# Substitutions in a nanobody designed against an HTH LytTR-type domain

The target was an HTH LytTR-type domain-containing protein from Spirosomataceae.

Target sequence: MHKLRKNEPNEIIYLKADSNYTIFEFTNGEKDISGFTLKHHQEKPELKGFLRVNRAYLLNPKYIDRIIKQDSTFDIRLSDGTKTKVSRRRLQTIIPRAEKYSLFG

Starting nanobody, numbered sequentially rather than by an antibody scheme: QVQLQESGGGLVQAGGSLRLSCAVSGITFSAARMYWYRQAPGKQRELVAIIKIDGSTDYADSAKGRFTISRDNTKNTVYLQMDNLKPEDTAVYYCNAFAKIIEYWGQGTQVTVSS

A model of the two together, with the target as the first chain:
Amino acid sequence: MHKLRKNEPNEIIYLKADSNYTIFEFTNGEKDISGFTLKHHQEKPELKGFLRVNRAYLLNPKYIDRIIKQDSTFDIRLSDGTKTKVSRRRLQTIIPRAEKYSLFG
Amino acid sequence: QVQLQESGGGLVQAGGSLRLSCAVSGITFSAARMYWYRQAPGKQRELVAIIKIDGSTDYADSAKGRFTISRDNTKNTVYLQMDNLKPEDTAVYYCNAFAKIIEYWGQGTQVTVSS
Repeated sequence: MHKLRKNEPNEIIYLKADSNYTIFEFTNGEKDISGFTLKHHQEKPELKGFLRVNRAYLLNPKYIDRIIKQDSTFDIRLSDGTKTKVSRRRLQTIIPRAEKYSLFG
Repeated sequence: QVQLQESGGGLVQAGGSLRLSCAVSGITFSAARMYWYRQAPGKQRELVAIIKIDGSTDYADSAKGRFTISRDNTKNTVYLQMDNLKPEDTAVYYCNAFAKIIEYWGQGTQVTVSS
């Protein structure tokens, strides 16, 4: 079971669902594993502001680098190079949150 | 829906010229940074030229002095004038737009430079 350290949410790039477990990816390249589901973590107050972009990923918008549109699909690229799919429906919420941290404003 | 449509590619002899165009719809073109990339067979896609919102430009070393990027905001079109073409310029050339954190890609146009 993963337990959050103080001020740790700023160090989390994303949470990823893995069966009934959740993987945490940190800015320093470390990973942790939690025995709780992604939905469980999504509901925690310390992760308020993180964005659920699909069934597998809960992202820290601070680390969204860009959104890539190719044909009919959208990918989100994170600061560590990780890419994940995002639905058109969810983009309306994600774009303004990600723009807040954009370097190309 | 956003579309980037490249045109102007083709077969040209070394030393020749081509002008590529990319017509853009579905975004506010005047608020987009525009790029040309290229990808030769078996190589990574590489940046060729940038034209920013303010009209300022930058070029890869391989393109400097031979290629000119320009934009016409009244036609929502970006251009790449390619002069003194060399066989190593053979590649698929891609139009790319970046606006409001979203990156858009065109489908590419083939440029083939024969010796």

All structures and binding changes described here were predicted by computation, not observed in experiments.

Trial 1. The substitution I101Y, in the binder's CDR3, sharply decreased predicted affinity. I101 had formed a backbone hydrogen bond with target I67 and rested against A98 and E99 in a target helix. With tyrosine, the nanobody could not be placed reliably, suggesting that the ring was too bulky or rigid for this site. The starting design remained the current lead.

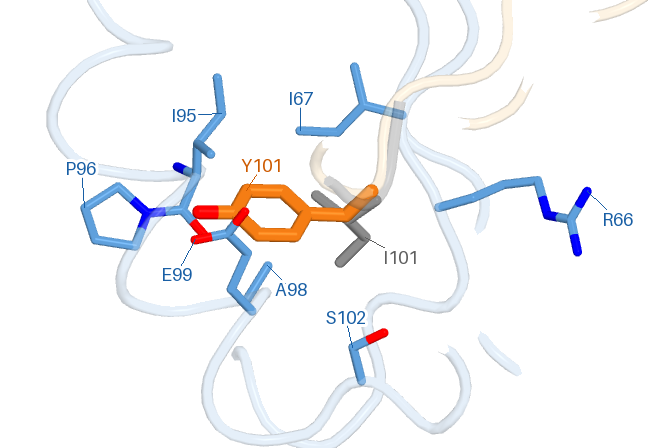
I101Y is overlaid on the starting complex near target I67, A98 and E99, with the old side chain gray, the new one orange and target residues blue. Throughout, dashed lines are the polar contacts of just the one model drawn; only those that persist from model to model count as bonds in the text.

Trial 2. Combining F98T, K100L and I101Y in CDR3 gave what was expected to be a much weaker binder. Binder F98 had lain against target R66, while K100 had grazed target I95 and E99. No dependable complex emerged. Y101 alone could account for the loss, so the other substitutions could not be judged.

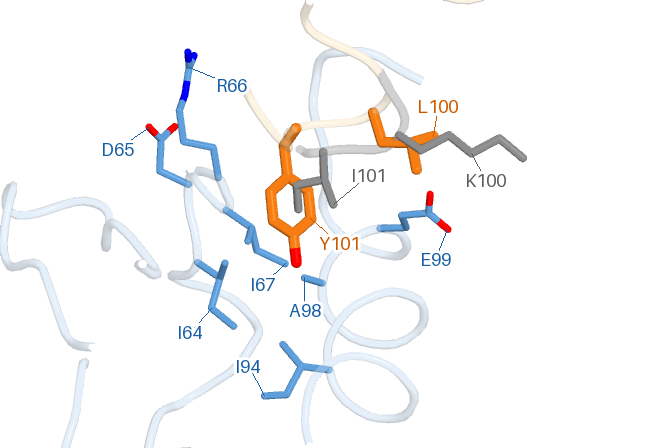
I101Y and K100L are overlaid on the starting complex beside target I67, A98 and E99.

Trial 3. With F98I alone, predicted affinity increased, and the variant became the current lead. Both side chains made contact with target R66, so the contacts did not explain the gain. The smaller, still hydrophobic isoleucine may have fitted better along the arginine's hydrocarbon stem.

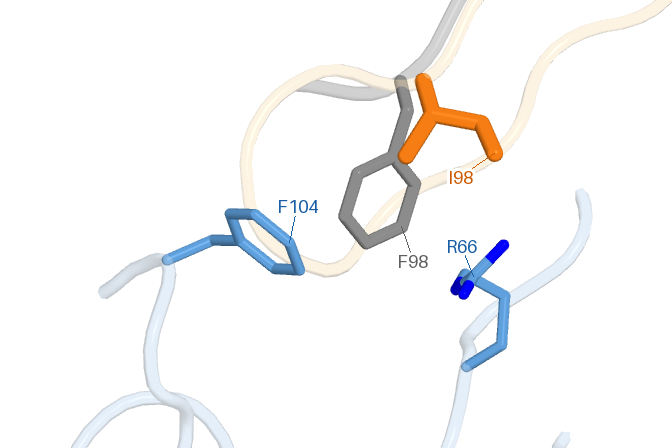
F98I is shown with target R66 and F104.

Trial 4. Adding I101L produced what was expected to be a stronger binder, and it was carried forward. Leucine kept the backbone hydrogen bond to target I67 and the contacts with A98 and E99, and also pressed against I67. The nanobody shifted: in CDR1, R33 gained a salt bridge to target D65 and a hydrogen bond to its backbone, while Y35 gained a hydrogen bond to target R66. In exchange, binder E103 lost its contacts with target I68 and K69, and binder Y104 also left K69. Leucine branches farther from the backbone than isoleucine, which may have allowed this new seating.

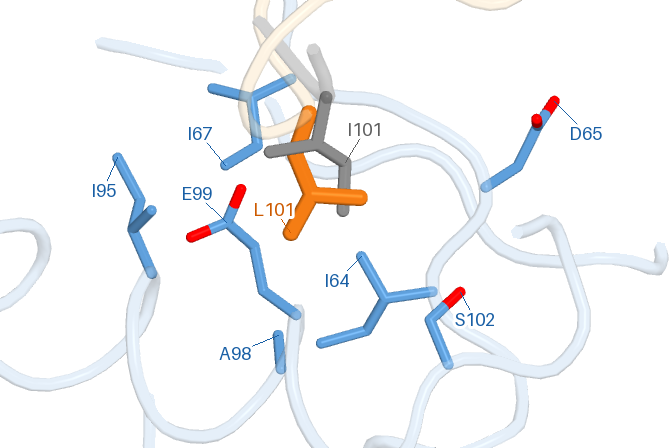
I101L is shown among target I64, I67, A98 and E99.

Trial 5. A99V, in CDR3, greatly decreased predicted affinity and was discarded. Neither alanine nor valine made a lasting contact with the target here. The effect may have been indirect, with the branched side chain crowding the nanobody's own loop.

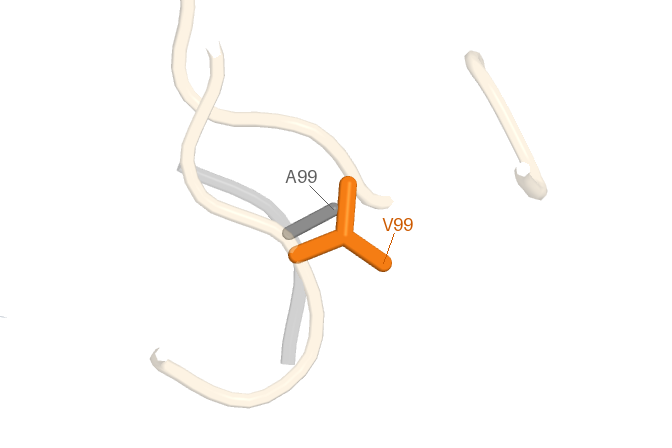
A99V is shown with no target residue near enough to draw.

Trial 6. The CDR3 variant K100G was expected to be a weaker binder than the current lead. Lysine had leaned on target E99, whereas glycine only brushed target R66. The nanobody moved, restoring the contacts of its E103 and Y104 with target K69 but separating its R33 from target D65 and F104. The missing side chain or a more flexible loop could have caused this exchange.

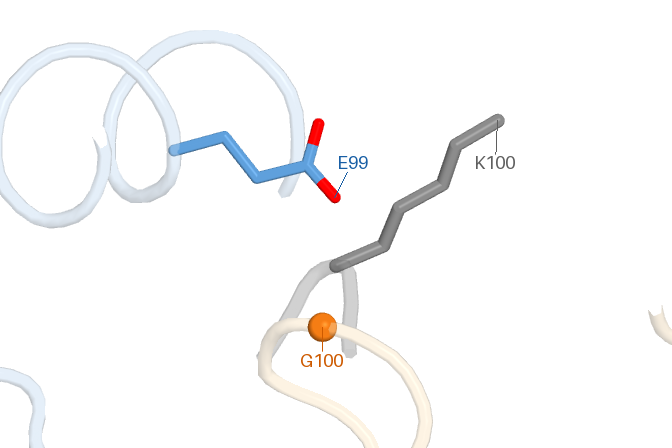
K100G is shown beside target E99.

Trial 7. Y104V, at the end of CDR3, decreased predicted affinity and was not kept. In the current lead the tyrosine had no persistent target contact, yet valine reached target K69. As the nanobody shifted, its V2 and E103 gained hydrogen bonds to K69, and E103 met target I68, but binder R33 lost target D65 and F104. Together with trial 6, this suggested that contacts around K69 were a poor trade for those made by R33.

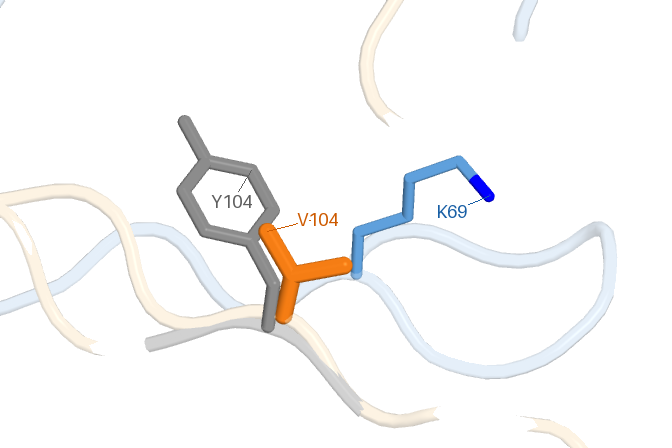
Y104V is shown near target K69, with the previous binder overlaid on the variant's complex.

Trial 8. With I53T in CDR2, the nanobody was expected to be a weaker binder, and the current lead stood. Both residues only skimmed target G105, leaving the decrease unexplained by the contacts.

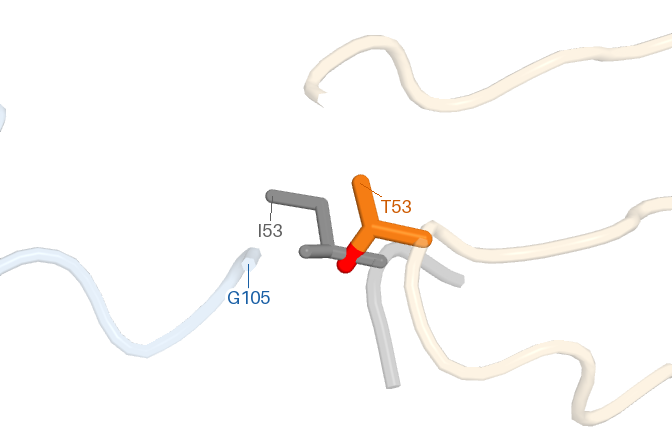
I53T is shown beside target G105.

Trial 9. R33L, I53E and L101I together caused a large decrease in predicted affinity. Binder L33 retained none of arginine's interactions with target D65 and F104, E53 lost the marginal contact with target G105, and I101 kept its backbone bond to target I67 but no longer packed against it. The nanobody slid back toward target I68 and K69, and its Y35 and N96 lost their hydrogen bonds to target R66. This resembled a reversal of trial 4, although each substitution's share was unknown. None was retained.

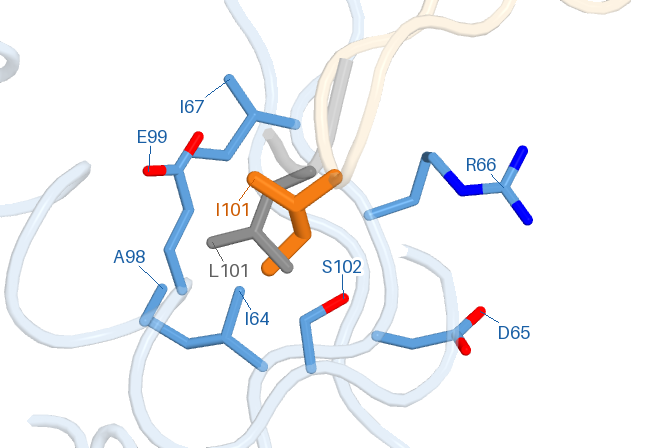
L101I is shown among target I64, I67, A98 and E99.

Trial 10. I98D was expected to make a far weaker binder and was rejected. Isoleucine had rested on target R66, and although aspartate might in principle pair with arginine, no reliable binding arrangement was found. Since phenylalanine and isoleucine were both accommodated, this position probably needed nonpolar surface more than an opposite charge.

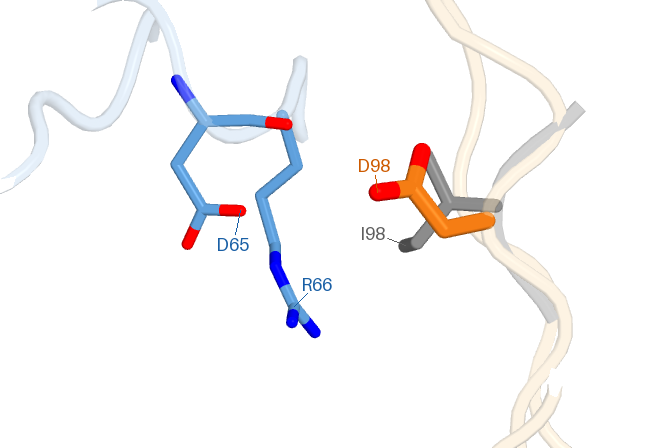
I98D is overlaid on the current lead's complex near target D65 and R66.

Trial 11. After I102R in CDR3, predicted affinity decreased steeply, so the current lead was unchanged. Binder I102 had nestled against target I67 and I95, while the variant had no well-defined position on the target. Placing a charge against these hydrophobic residues was probably costly.

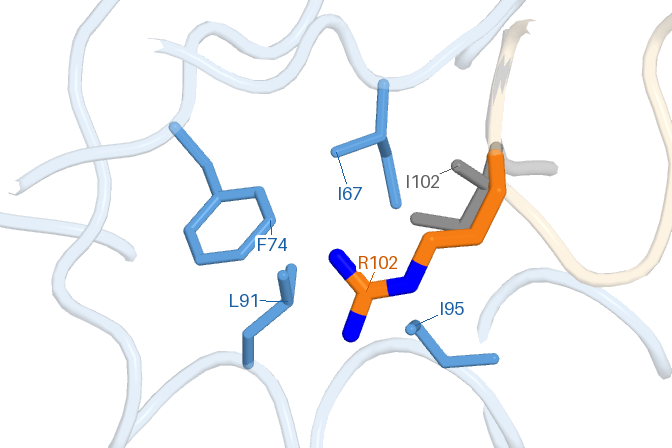
I102R is overlaid on the current lead's complex among target I67, F74, L91 and I95.

Trial 12. L101R gave what was expected to be a much weaker binder and was set aside. Leucine had contacted target I67, A98 and E99, but with arginine the docking became uncertain. Any attraction to the acidic E99 apparently could not repay the loss of hydrophobic packing.

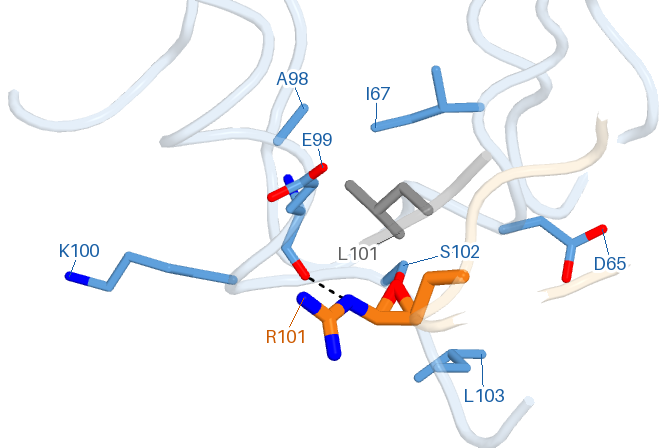
L101R is shown near target D65, I67, A98 and E99.

Trial 13. I53S, L101M and I102L together increased predicted affinity, and this variant became the current lead. Binder M101 kept leucine's contacts and also reached target I64, plausibly because its chain was longer and more flexible. Binder L102 stayed on target I67 while exchanging I95 for F74, and binder E103 regained target I68. S53 in CDR2 still only grazed target G105. A better hydrophobic fit in CDR3 was a reasonable explanation, but no substitution was tested separately.

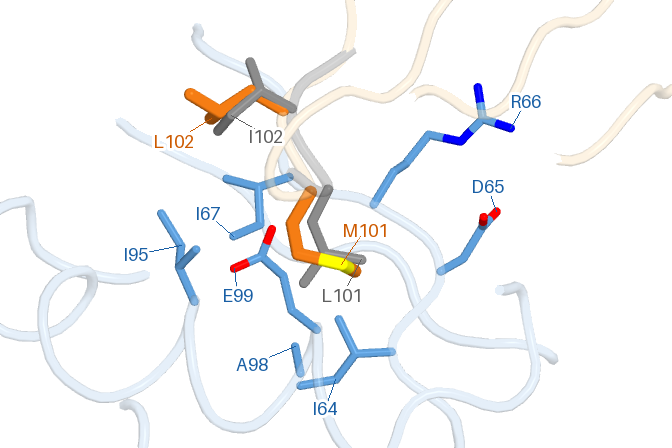
L101M and I102L are shown with target I64, I67, I95, A98 and E99.

Trial 14. The variant carrying Y35W, K52I and M101N was expected to be a far weaker binder and was dropped. Binder Y35 had both packed against and hydrogen-bonded to target R66, while K52 in CDR2 had lightly touched target L103, F104 and G105. No trustworthy complex was obtained. Tryptophan lacked the tyrosine hydroxyl, and short, polar asparagine was unlikely to replace methionine's packing, but the effects could not be separated.

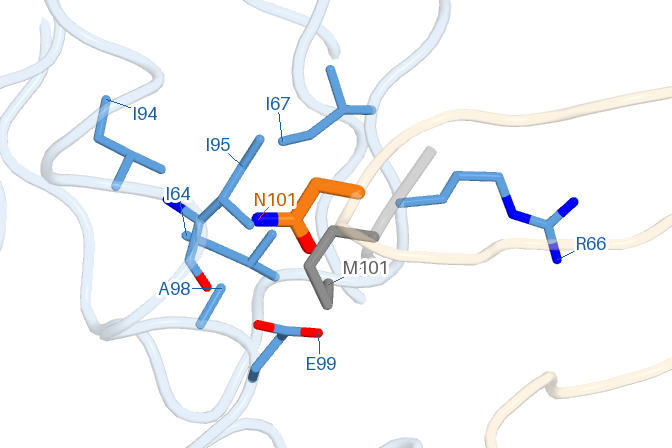
M101N is overlaid on the current lead's complex near target I64, I67, A98 and E99.

Trial 15. With R33Q, Y35Q and N96E, predicted affinity decreased greatly, and the current lead stayed. Binder R33 had formed a salt bridge with target D65, and binder Y35 and N96 had hydrogen-bonded to target R66. The variant's placement was unresolved. Removing a positive charge and adding a negative one near R66 might have seemed helpful, but the combination probably disrupted a polar network that depended on geometry.

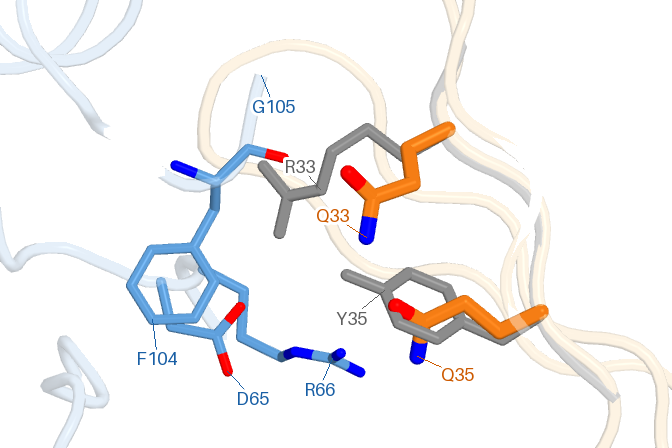
R33Q and Y35Q are overlaid on the current lead's complex beside target D65, R66, F104 and G105.

Trial 16. K52W, M101Y and E103A yielded what was expected to be a much weaker binder, and none was kept. No convincing complex formed in the model. Alanine could not reproduce the salt bridge from binder E103 to target R66, and tryptophan added bulk where K52 had made only faint contact. Tyrosine at position 101 had already been damaging alone in trial 1 and may have been sufficient here.

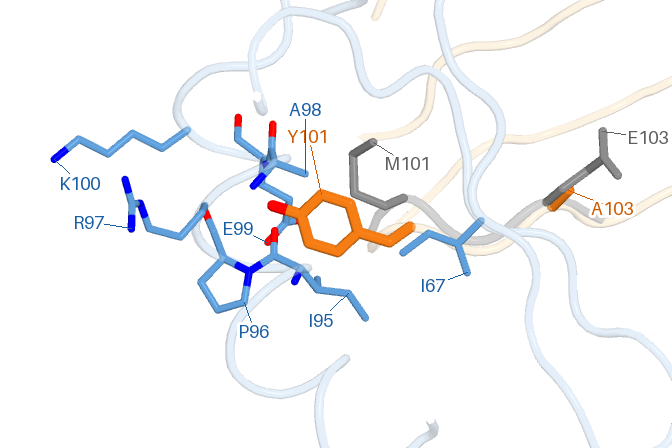
M101Y and E103A are overlaid on the current lead's complex near target I67, I95, A98 and E99.

The best design was that of trial 13, which was expected to be a much stronger binder than the starting nanobody. It differed from the start by I53S, F98I, I101M and I102L.

Final sequence: QVQLQESGGGLVQAGGSLRLSCAVSGITFSAARMYWYRQAPGKQRELVAIIKSDGSTDYADSAKGRFTISRDNTKNTVYLQMDNLKPEDTAVYYCNAIAKMLEYWGQGTQVTVSS

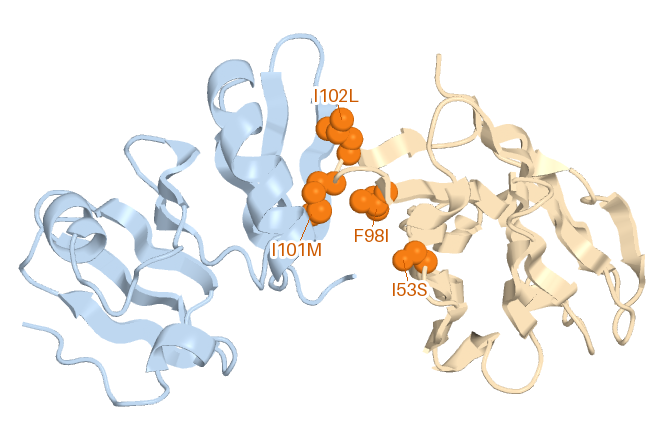
The final complex is shown with the target pale blue, the binder pale orange and the side chains that differ from the start as orange spheres.

Overall, the predictions favored a CDR3 that paired its backbone with target I67, through binder positions 101 and 103, and presented nonpolar side chains of moderate size. Isoleucine suited position 98, against target R66. Leucine or methionine suited position 101, between target I67 and the helix bearing A98 and E99, and isoleucine or leucine suited position 102. Around this core, the favored design used binder R33 to engage target D65, and binder Y35, Y37, N96 and the acidic E103 to surround target R66 with polar partners.

The predictions disfavored aspartate at binder position 98, tyrosine or arginine at 101, arginine at 102, and shifts that gained target K69 at the expense of D65. They also favored keeping binder A99, K100 and Y104, even though these residues made little or no target contact.